A nanobody against the regulatory protein ArsR

The target was the regulatory protein ArsR from Sinorhizobium medicae: MIENDIFKALADPTRRAIFEKLASGSMNASALRDGMHISQPAMSQHLHVLRDAKLVREERHGRFVNYEVDPEGLALIAGWLTKYRAYWPARIDALRDLLKDMGQ

The starting nanobody, numbered sequentially along its chain, was: QVQLVESGGGLVQAGGSLRLSCAASGSISSDYVMGWYRQAPGKQRDFLAVIGSDGRTTYADSVKGRFTISRDNAKNTAYLQMNSLKVEDTAVYYCAAFEYRGRLRFYWGQGTQVTVSS

Predicted structure:
Amino acid sequence: MIENDIFKALADPTRRAIFEKLASGSMNASALRDGMHISQPAMSQHLHVLRDAKLVREERHGRFVNYEVDPEGLALIAGWLTKYRAYWPARIDALRDLLKDMGQ
Amino acid sequence: QVQLVESGGGLVQAGGSLRLSCAASGSISSDYVMGWYRQAPGKQRDFLAVIGSDGRTTYADSVKGRFTISRDNAKNTAYLQMNSLKVEDTAVYYCAAFEYRGRLRFYWGQGTQVTVSS
Repeated sequence: MIENDIFKALADPTRRAIFEKLASGSMNASALRDGMHISQPAMSQHLHVLRDAKLVREERHGRFVNYEVDPEGLALIAGWLTKYRAYWPARIDALRDLLKDMGQ
Repeated sequence: QVQLVESGGGLVQAGGSLRLSCAASGSISSDYVMGWYRQAPGKQRDFLAVIGSDGRTTYADSVKGRFTISRDNAKNTAYLQMNSLKVEDTAVYYCAAFEYRGRLRFYWGQGTQVTVSS
């Protein structure tokens, strides 16, 4: 299921940090690496995993590539969370706060 | 705050068509996604379709080919054209909007009932 791919992608703390940075705004891979202490090949591999999970997408401006949050993945997460809200204390605000902490 | 108002629900015979509308109002960023979900009695809320401000769409397999999502950015309104309706499509249909650039916010409508009779 697509949810499994999303959860596998976000199980890695580095990929969660990348997703959080991109939720603040689009940026290129070099800007993403700033302050993260990972190599360029490692960043490229993380971005590949996030892209395949529909969590990030590329925006091309000529030869420059920026990354941004992919709204498709967010829509699937939102739907998934409403399916399981009965098992979680129905805290819509907690849901927003969790997503804020991950990406804001 | 952002408010979403669904309209266009009602009773329709199997095989028929219905068009839902969802108008977004309030302070929302210029770049957001609108989507449709549904919840049948005793079931969980299921994803149906989403559309970005750039017009890019994604559909759940269960409605692909029968439902079409569209939007009018000037009116902040999304539409769900539902064709070839089946009794199984009976549900409360919910509009959603979410912001994903700069901040992550989710907004839900109150829902509109669609009932498909055999």

The structures and binding effects that follow are plausible, but all were computed and none was measured.

Trial 1. We began in the nanobody's CDR2 with Asp54Lys, which reversed the charge of a residue that formed a salt bridge with target Arg57. The mutation was predicted to be deleterious. The variant could not be placed reliably on the target, but a likely cost was giving up the salt bridge without a well-defined replacement. The starting sequence remained our working design.

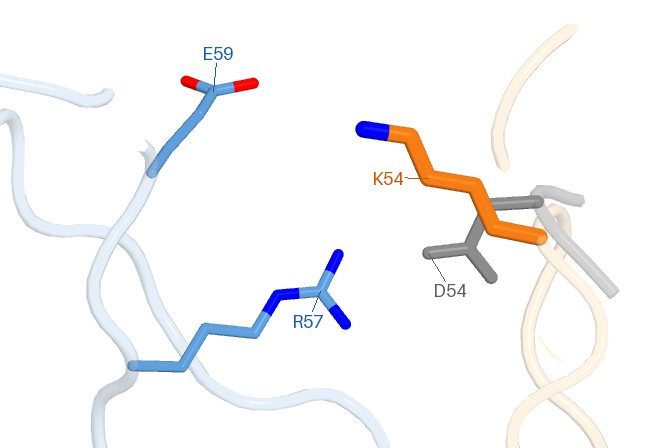
Asp54Lys near target Arg57 and Glu59, with the old side chain in gray, the new one in orange and target residues in blue, as in every close-up. In every panel, a dashed line is a polar contact in that particular model; the text goes by what most predictions agree on, which may be fewer bonds.

Trial 2. Next came Tyr100Phe and Arg101Ser, both in CDR3. The tyrosine lay against target Val69, Pro71 and Leu74, while the arginine paired with target Glu68 and sat near the like-charged Arg57. Together they were predicted to destabilize the complex greatly, and the binding mode became uncertain. The loss of the hydroxyl, of the salt bridge, or of both could have been responsible.

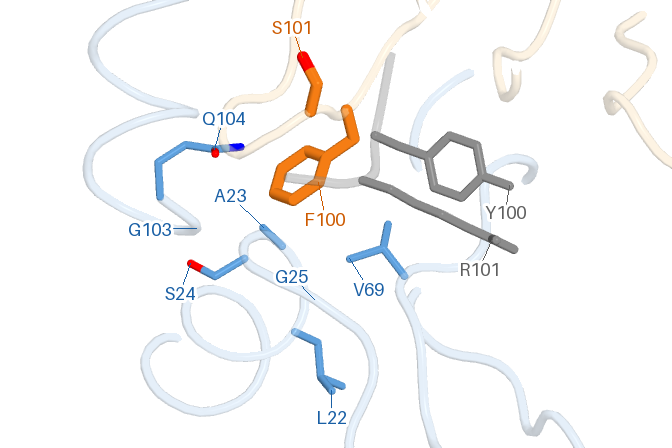
Tyr100Phe and Arg101Ser laid onto the earlier pose, with target Leu22 through Gly25 and Val69.

Trial 3. Phe98Lys replaced a CDR3 ring that rested on target Pro71, Leu74 and Ala75. This variant was expected to be a much weaker binder. No dependable structure emerged, but that patch of the target is nonpolar, and a lysine there would probably lose contact with water while finding no countercharge.

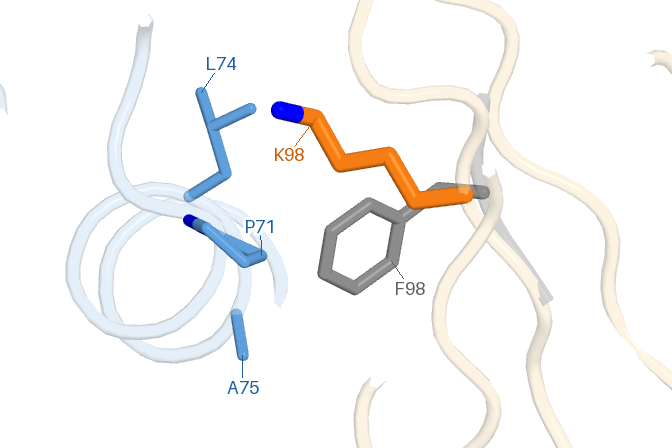
Phe98Lys laid onto the earlier pose, with target Pro71, Leu74 and Ala75.

Trial 4. Ser53Arg changed a CDR2 residue with no lasting target contact, and Phe106Val shrank a CDR3 residue that leaned on target Ala78. The pair was predicted to be deleterious. With the placement of the nanobody in doubt, we could not tell whether the added bulk and charge or the missing ring was to blame.

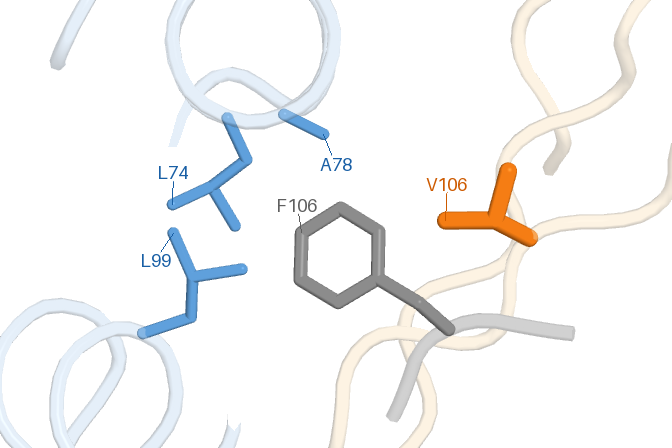
Phe106Val with target Leu74, Ala78 and Leu99.

Trial 5. In CDR2, Arg56 sat close to another positive charge, target Arg57, and Arg56Lys exchanged it for a different basic residue. The prediction was neutral. The lysine made no persistent contact with the target, which suggested that the arginine had been neither much help nor much hindrance. We kept the arginine.

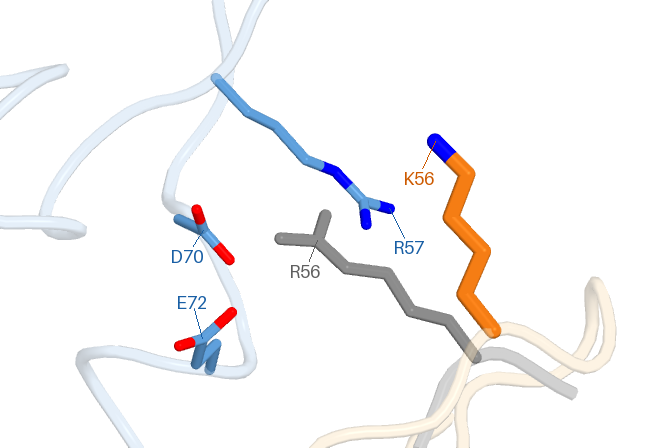
Arg56Lys with target Arg57, Asp70 and Glu72.

Trial 6. Phe98Met and Tyr100Phe altered two CDR3 rings at once. Both touched target Pro71 and Leu74, with the first also reaching Ala75 and the second Val69. The combination was predicted to be strongly deleterious, and it gave no trustworthy binding mode. Both replacements were hydrophobic, so nonpolar character alone was apparently not enough here, although their effects could not be separated.

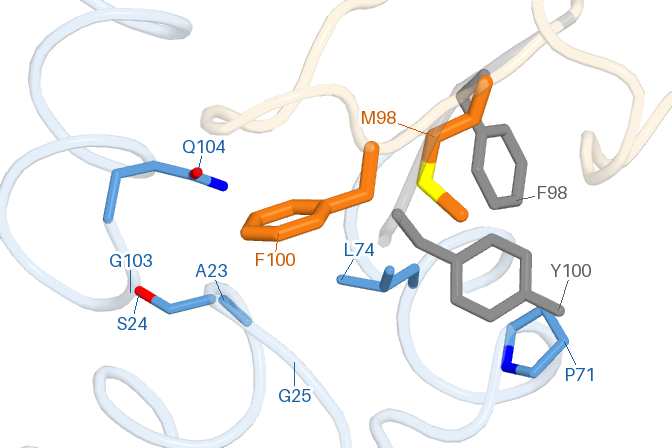
Phe98Met and Tyr100Phe laid onto the earlier pose, with target Ala23, Pro71 and Leu74.

Trial 7. Tyr100Gly removed the side chain that covered target Val69, Pro71 and Leu74. With it came Gly102Gln, at a CDR3 glycine whose backbone was hydrogen-bonded to that of target Ala23. We obtained what was expected to be a weaker binder, with an uncertain position on the target. Glycine allows backbone angles that other residues resist, so adding one and removing another may have reshaped the loop.

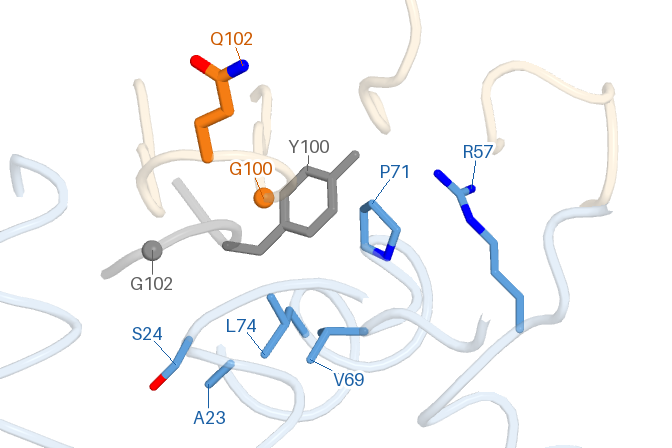
Tyr100Gly and Gly102Gln with target Ala23, Val69, Pro71 and Leu74.

Trial 8. Thr58Ser trimmed a CDR2 residue that touched target Glu72, and Tyr100Ala cut back the ring over target Val69, Pro71 and Leu74. The net effect was predicted to be neutral. The serine still met Glu72, the alanine only grazed Val69 and Leu74, and the nanobody's Val50 gained contact with target Pro71. The ring thus seemed dispensable in this setting, perhaps because CDR2 compensated. Neither mutation was retained.

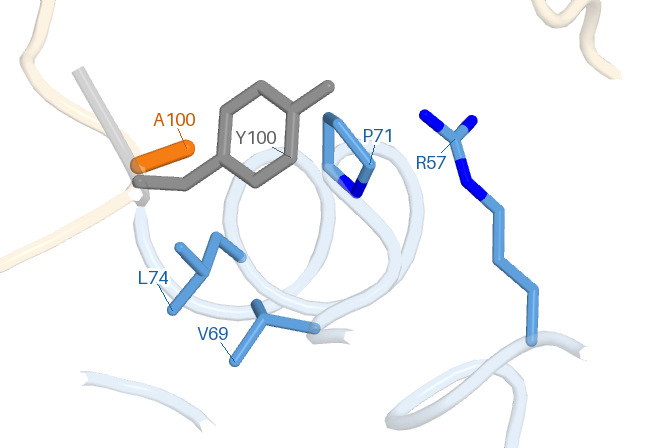
Tyr100Ala with target Arg57, Val69, Pro71 and Leu74.

Trial 9. Arg101Ser again removed the salt bridge to target Glu68, this time alongside Arg105Tyr, at a CDR3 position with no regular target contact. A large destabilization of the complex was predicted, and the structure was unreliable. Arg101Ser had now appeared in two poor variants, which cast suspicion on it without isolating it.

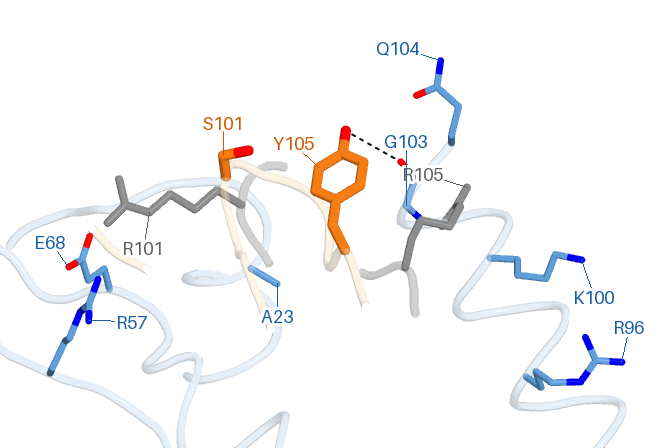
Arg101Ser and Arg105Tyr with target Ala23, Arg57, Glu68 and Arg96.

Trial 10. Phe98Ile put a branched aliphatic side chain in place of the ring on target Pro71, Leu74 and Ala75. It was predicted to be strongly beneficial. The isoleucine concentrated on Leu74, and its neighbors rearranged. The nanobody's Val50 reached target Pro71, and its Arg101 took over from Gly102 in hydrogen bonding to the backbone of target Ala23. Less favorably, the nanobody's Leu104 drew back from target Leu74, and its Asp54 came near the like-charged target Glu68. A compact, fairly rigid hydrophobe may have seated the nanobody better than a broad ring or a long, flexible chain. This became the working design.

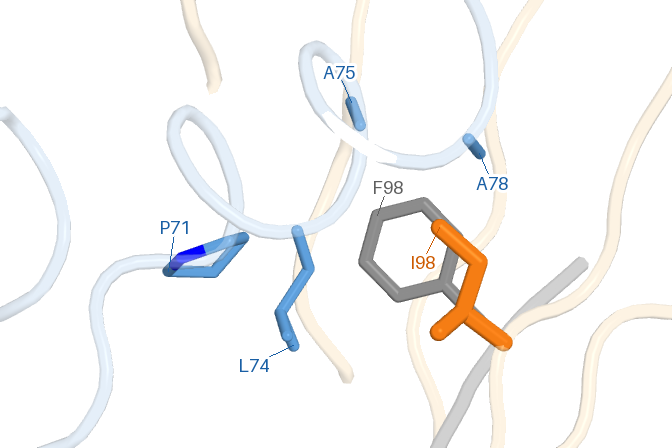
Phe98Ile with target Pro71, Leu74, Ala75 and Ala78.

Trial 11. Gly52Ser added a side chain where CDR2 just brushed target Pro71. Relative to the new working design, it was predicted to destabilize the complex. The serine pressed against Pro71, while the nanobody's Arg101 lost its hydrogen bond to target Ala23. There was probably little room here, so even a small addition could disturb contacts elsewhere.

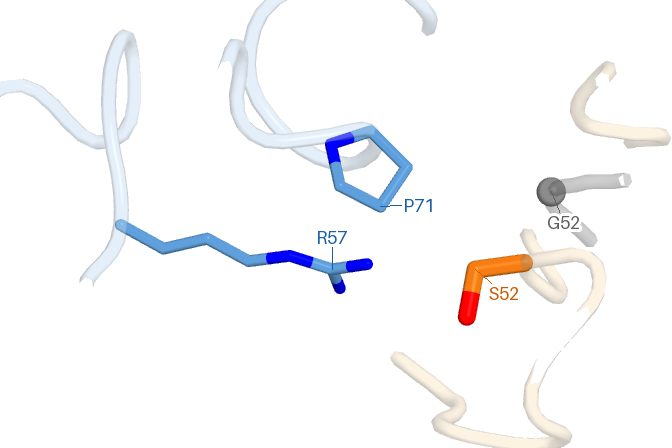
Gly52Ser with target Arg57 and Pro71.

Trial 12. Thr58Gly removed the side chain resting on target Glu72, and Leu104Met lengthened a CDR3 residue that only skimmed target Leu74. These mutations were predicted to be neutral together. The glycine nearly lost Glu72, but the methionine engaged target Phe19 and Leu74. The nanobody's Val50 also picked up target Glu72, and its Ile98 reached target Ala78. Gains and losses may have canceled, and the working design stood.

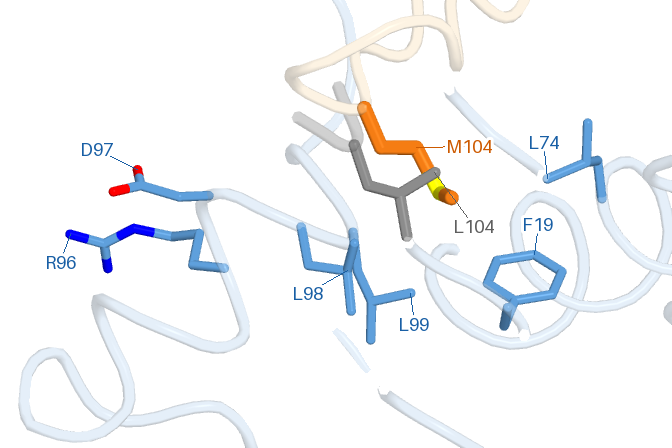
Leu104Met with target Phe19, Leu74 and Arg96 through Leu99.

Trial 13. We returned to CDR2 with Asp54Arg and Thr58Ser. The aspartate paired with target Arg57 but also lay near the acidic Glu68, and the threonine touched target Glu72. This variant was expected to be a stronger binder. The new arginine formed salt bridges with target Glu59 and Glu68, while the nanobody's Arg56 gave up its own pairing with Glu68. The serine stayed against Glu72 and added a hydrogen bond to it. Arginine's broad guanidinium group may have spanned the glutamates in a way that the lysine of trial 1 could not, though the background differed and the serine may share the credit. Both mutations joined Ile98 in the working design.

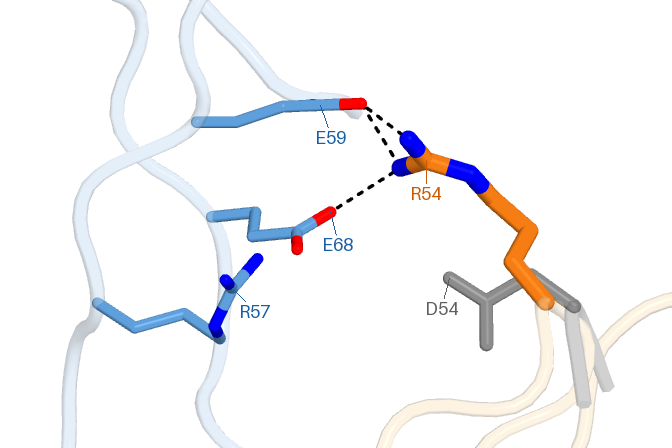
Asp54Arg with target Arg57, Glu59 and Glu68.

Trial 14. Arg105Tyr changed a CDR3 residue that stayed clear of the target, and Phe106Val reduced the ring that now touched target Ala78 and Leu81. The predicted effect was neutral. The tyrosine also stayed clear, the valine kept Ala78 but not Leu81, and the nanobody's Ile98 gained target Ala75. A smaller hydrophobe therefore seemed adequate at position 106 in this background. We carried neither forward.

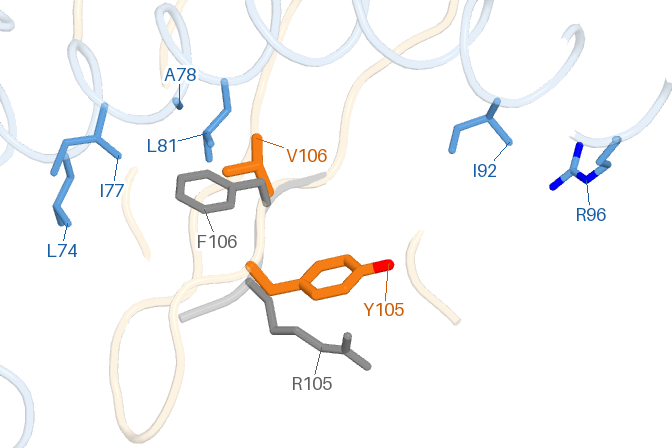
Arg105Tyr and Phe106Val with target Leu74, Ala78, Leu81 and Arg96.

Trial 15. Gly52Asp placed an acid at the glancing contact with target Pro71, and Tyr100Phe took the hydroxyl from a ring now lying on target Ala23, Val69 and Leu74. The pair was predicted to be highly deleterious. The nanobody shifted, with the aspartate against Pro71, the phenylalanine off Ala23, and its Arg56 paired again with target Glu68. Crowding at position 52 would agree with trial 11, but every variant carrying Tyr100Phe had also fared badly, so either could have contributed.

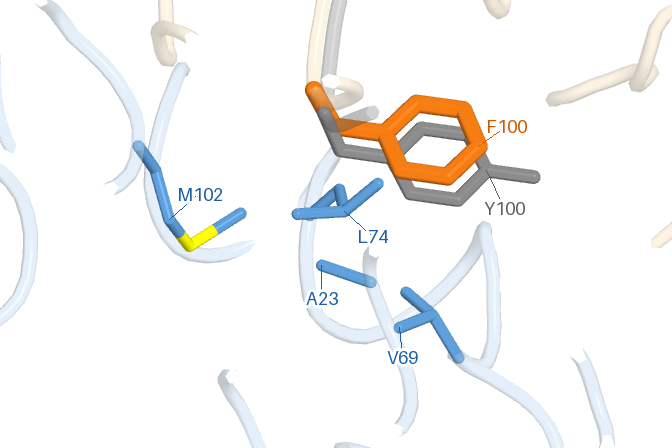
Tyr100Phe with target Ala23, Val69, Leu74 and Met102.

Trial 16. Arg54Lys replaced the partner of target Glu59 and Glu68, while Arg56Glu reversed the charge of the residue lying against target Arg57. The result was expected to be a far weaker binder. The nanobody adopted a different binding mode, in which neither new residue held a contact. A glutamate might have complemented Arg57, but it also brought negative charge toward the target's acidic patch, and lysine may again have been a poor substitute for arginine at position 54.

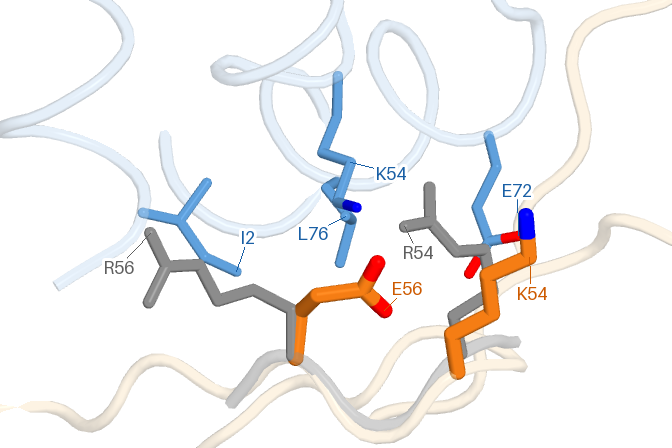
Arg54Lys and Arg56Glu, with the old binder laid onto the new pose, and target Ile2, Lys54, Glu72 and Leu76.

Trial 17. Arg56Lys kept a positive charge against target Arg57, and Leu104Tyr enlarged the residue that lightly touched target Leu74. This combination was predicted to be neutral. The lysine remained by Arg57 and also reached target Pro71, while the tyrosine met target Phe19. As in trial 12, reaching Phe19 brought no evident net gain, and the working design was unchanged.

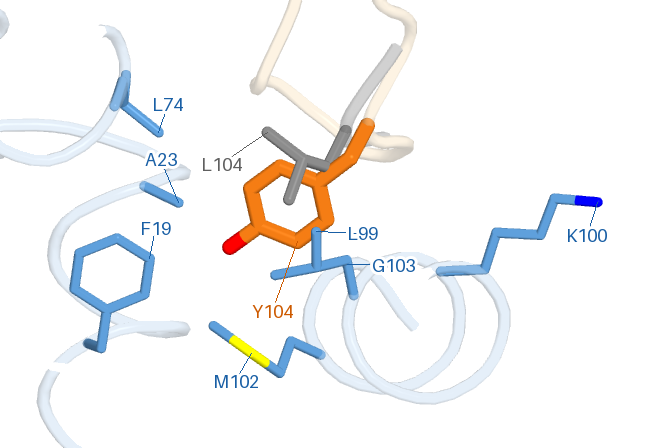
Leu104Tyr with target Phe19, Ala23, Leu74 and Leu99.

Trial 18. Tyr100His introduced a smaller, more polar ring over target Ala23, Val69 and Leu74. On its own, it was predicted to destabilize the complex severely. The histidine hydrogen-bonded to the backbone of Ala23 and kept Leu74, but lost Val69. Polar ring atoms may have suited this nonpolar patch poorly. Lost bulk alone was a less convincing explanation, since alanine had been tolerated in trial 8, albeit in another background.

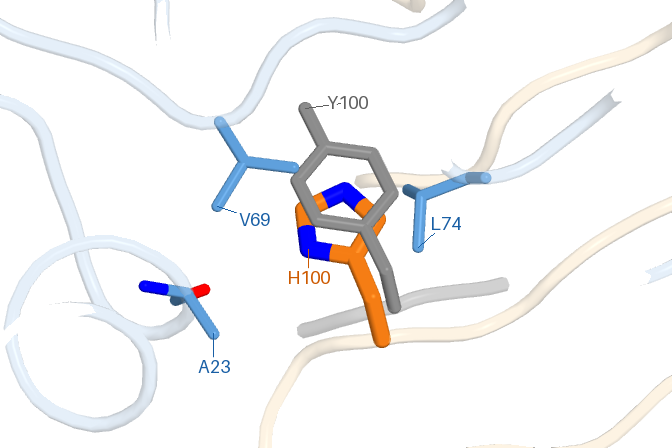
Tyr100His with target Ala23, Val69 and Leu74.

Trial 19. Phe106Lys put a charged side chain where the ring met target Ala78 and Leu81. The mutation was predicted to be very deleterious, and the nanobody could no longer be positioned with confidence. Because valine had been tolerated in trial 14, the likely problem was a charge against a hydrophobic surface, more than the loss of the ring.

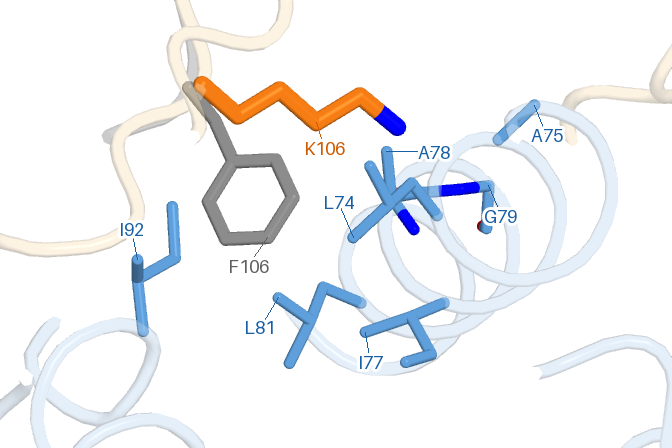
Phe106Lys laid onto the earlier pose, with target Leu74, Ile77, Ala78 and Leu81.

The best design overall was that of trial 13, carrying Asp54Arg, Thr58Ser and Phe98Ile. It was expected to be a much stronger binder than the starting nanobody, although its modelled interface was only moderately certain.

Its sequence was: QVQLVESGGGLVQAGGSLRLSCAASGSISSDYVMGWYRQAPGKQRDFLAVIGSRGRTSYADSVKGRFTISRDNAKNTAYLQMNSLKVEDTAVYYCAAIEYRGRLRFYWGQGTQVTVSS

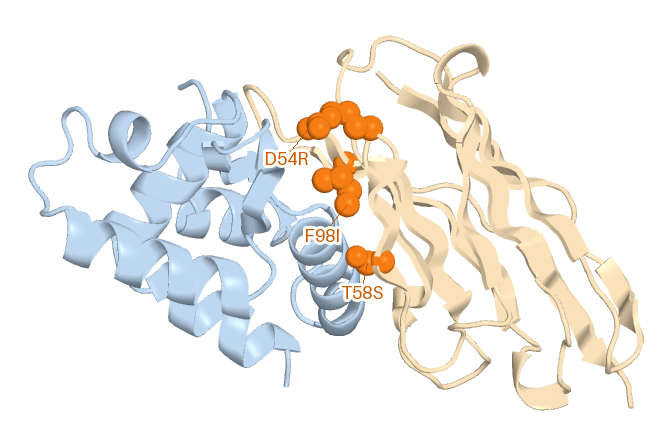
The whole final complex, with the target in pale blue, the nanobody in pale orange and the side chains that differ from the start as orange spheres.

So what did this target want? Above all, the predictions favored nonpolar cover for its helical stretch from Pro71 to Thr82. The nanobody supplied this through Val33, Val50, Ile98 and Phe106, helped by framework Tyr37, Phe47 and Trp108, with Tyr37 also hydrogen bonding to the backbone of target Ala75. Of these, only positions 98 and 106 were varied. Isoleucine at 98, against target Leu74, gave the clearest predicted gain, and 106 took phenylalanine or, in one setting, valine. Lysine was strongly disfavored at both.

Around that core, the predictions favored arginine at nanobody position 54, facing target Glu59 and Glu68, together with serine at 58, bonded to target Glu72. They supported keeping the nanobody's Tyr100 over target Ala23, Val69 and Leu74, and, more tentatively, its Arg101 by the backbone of Ala23. Position 52 was best left as glycine, while 56 accepted either arginine or lysine, and larger residues at 104 offered no evident advantage. The changes to avoid were charge on the hydrophobic face, added bulk at 52, lysine at 54 and histidine at 100. Phenylalanine at 100, serine at 101 and glutamate at 56 were also suspect, though each was tested only alongside another mutation.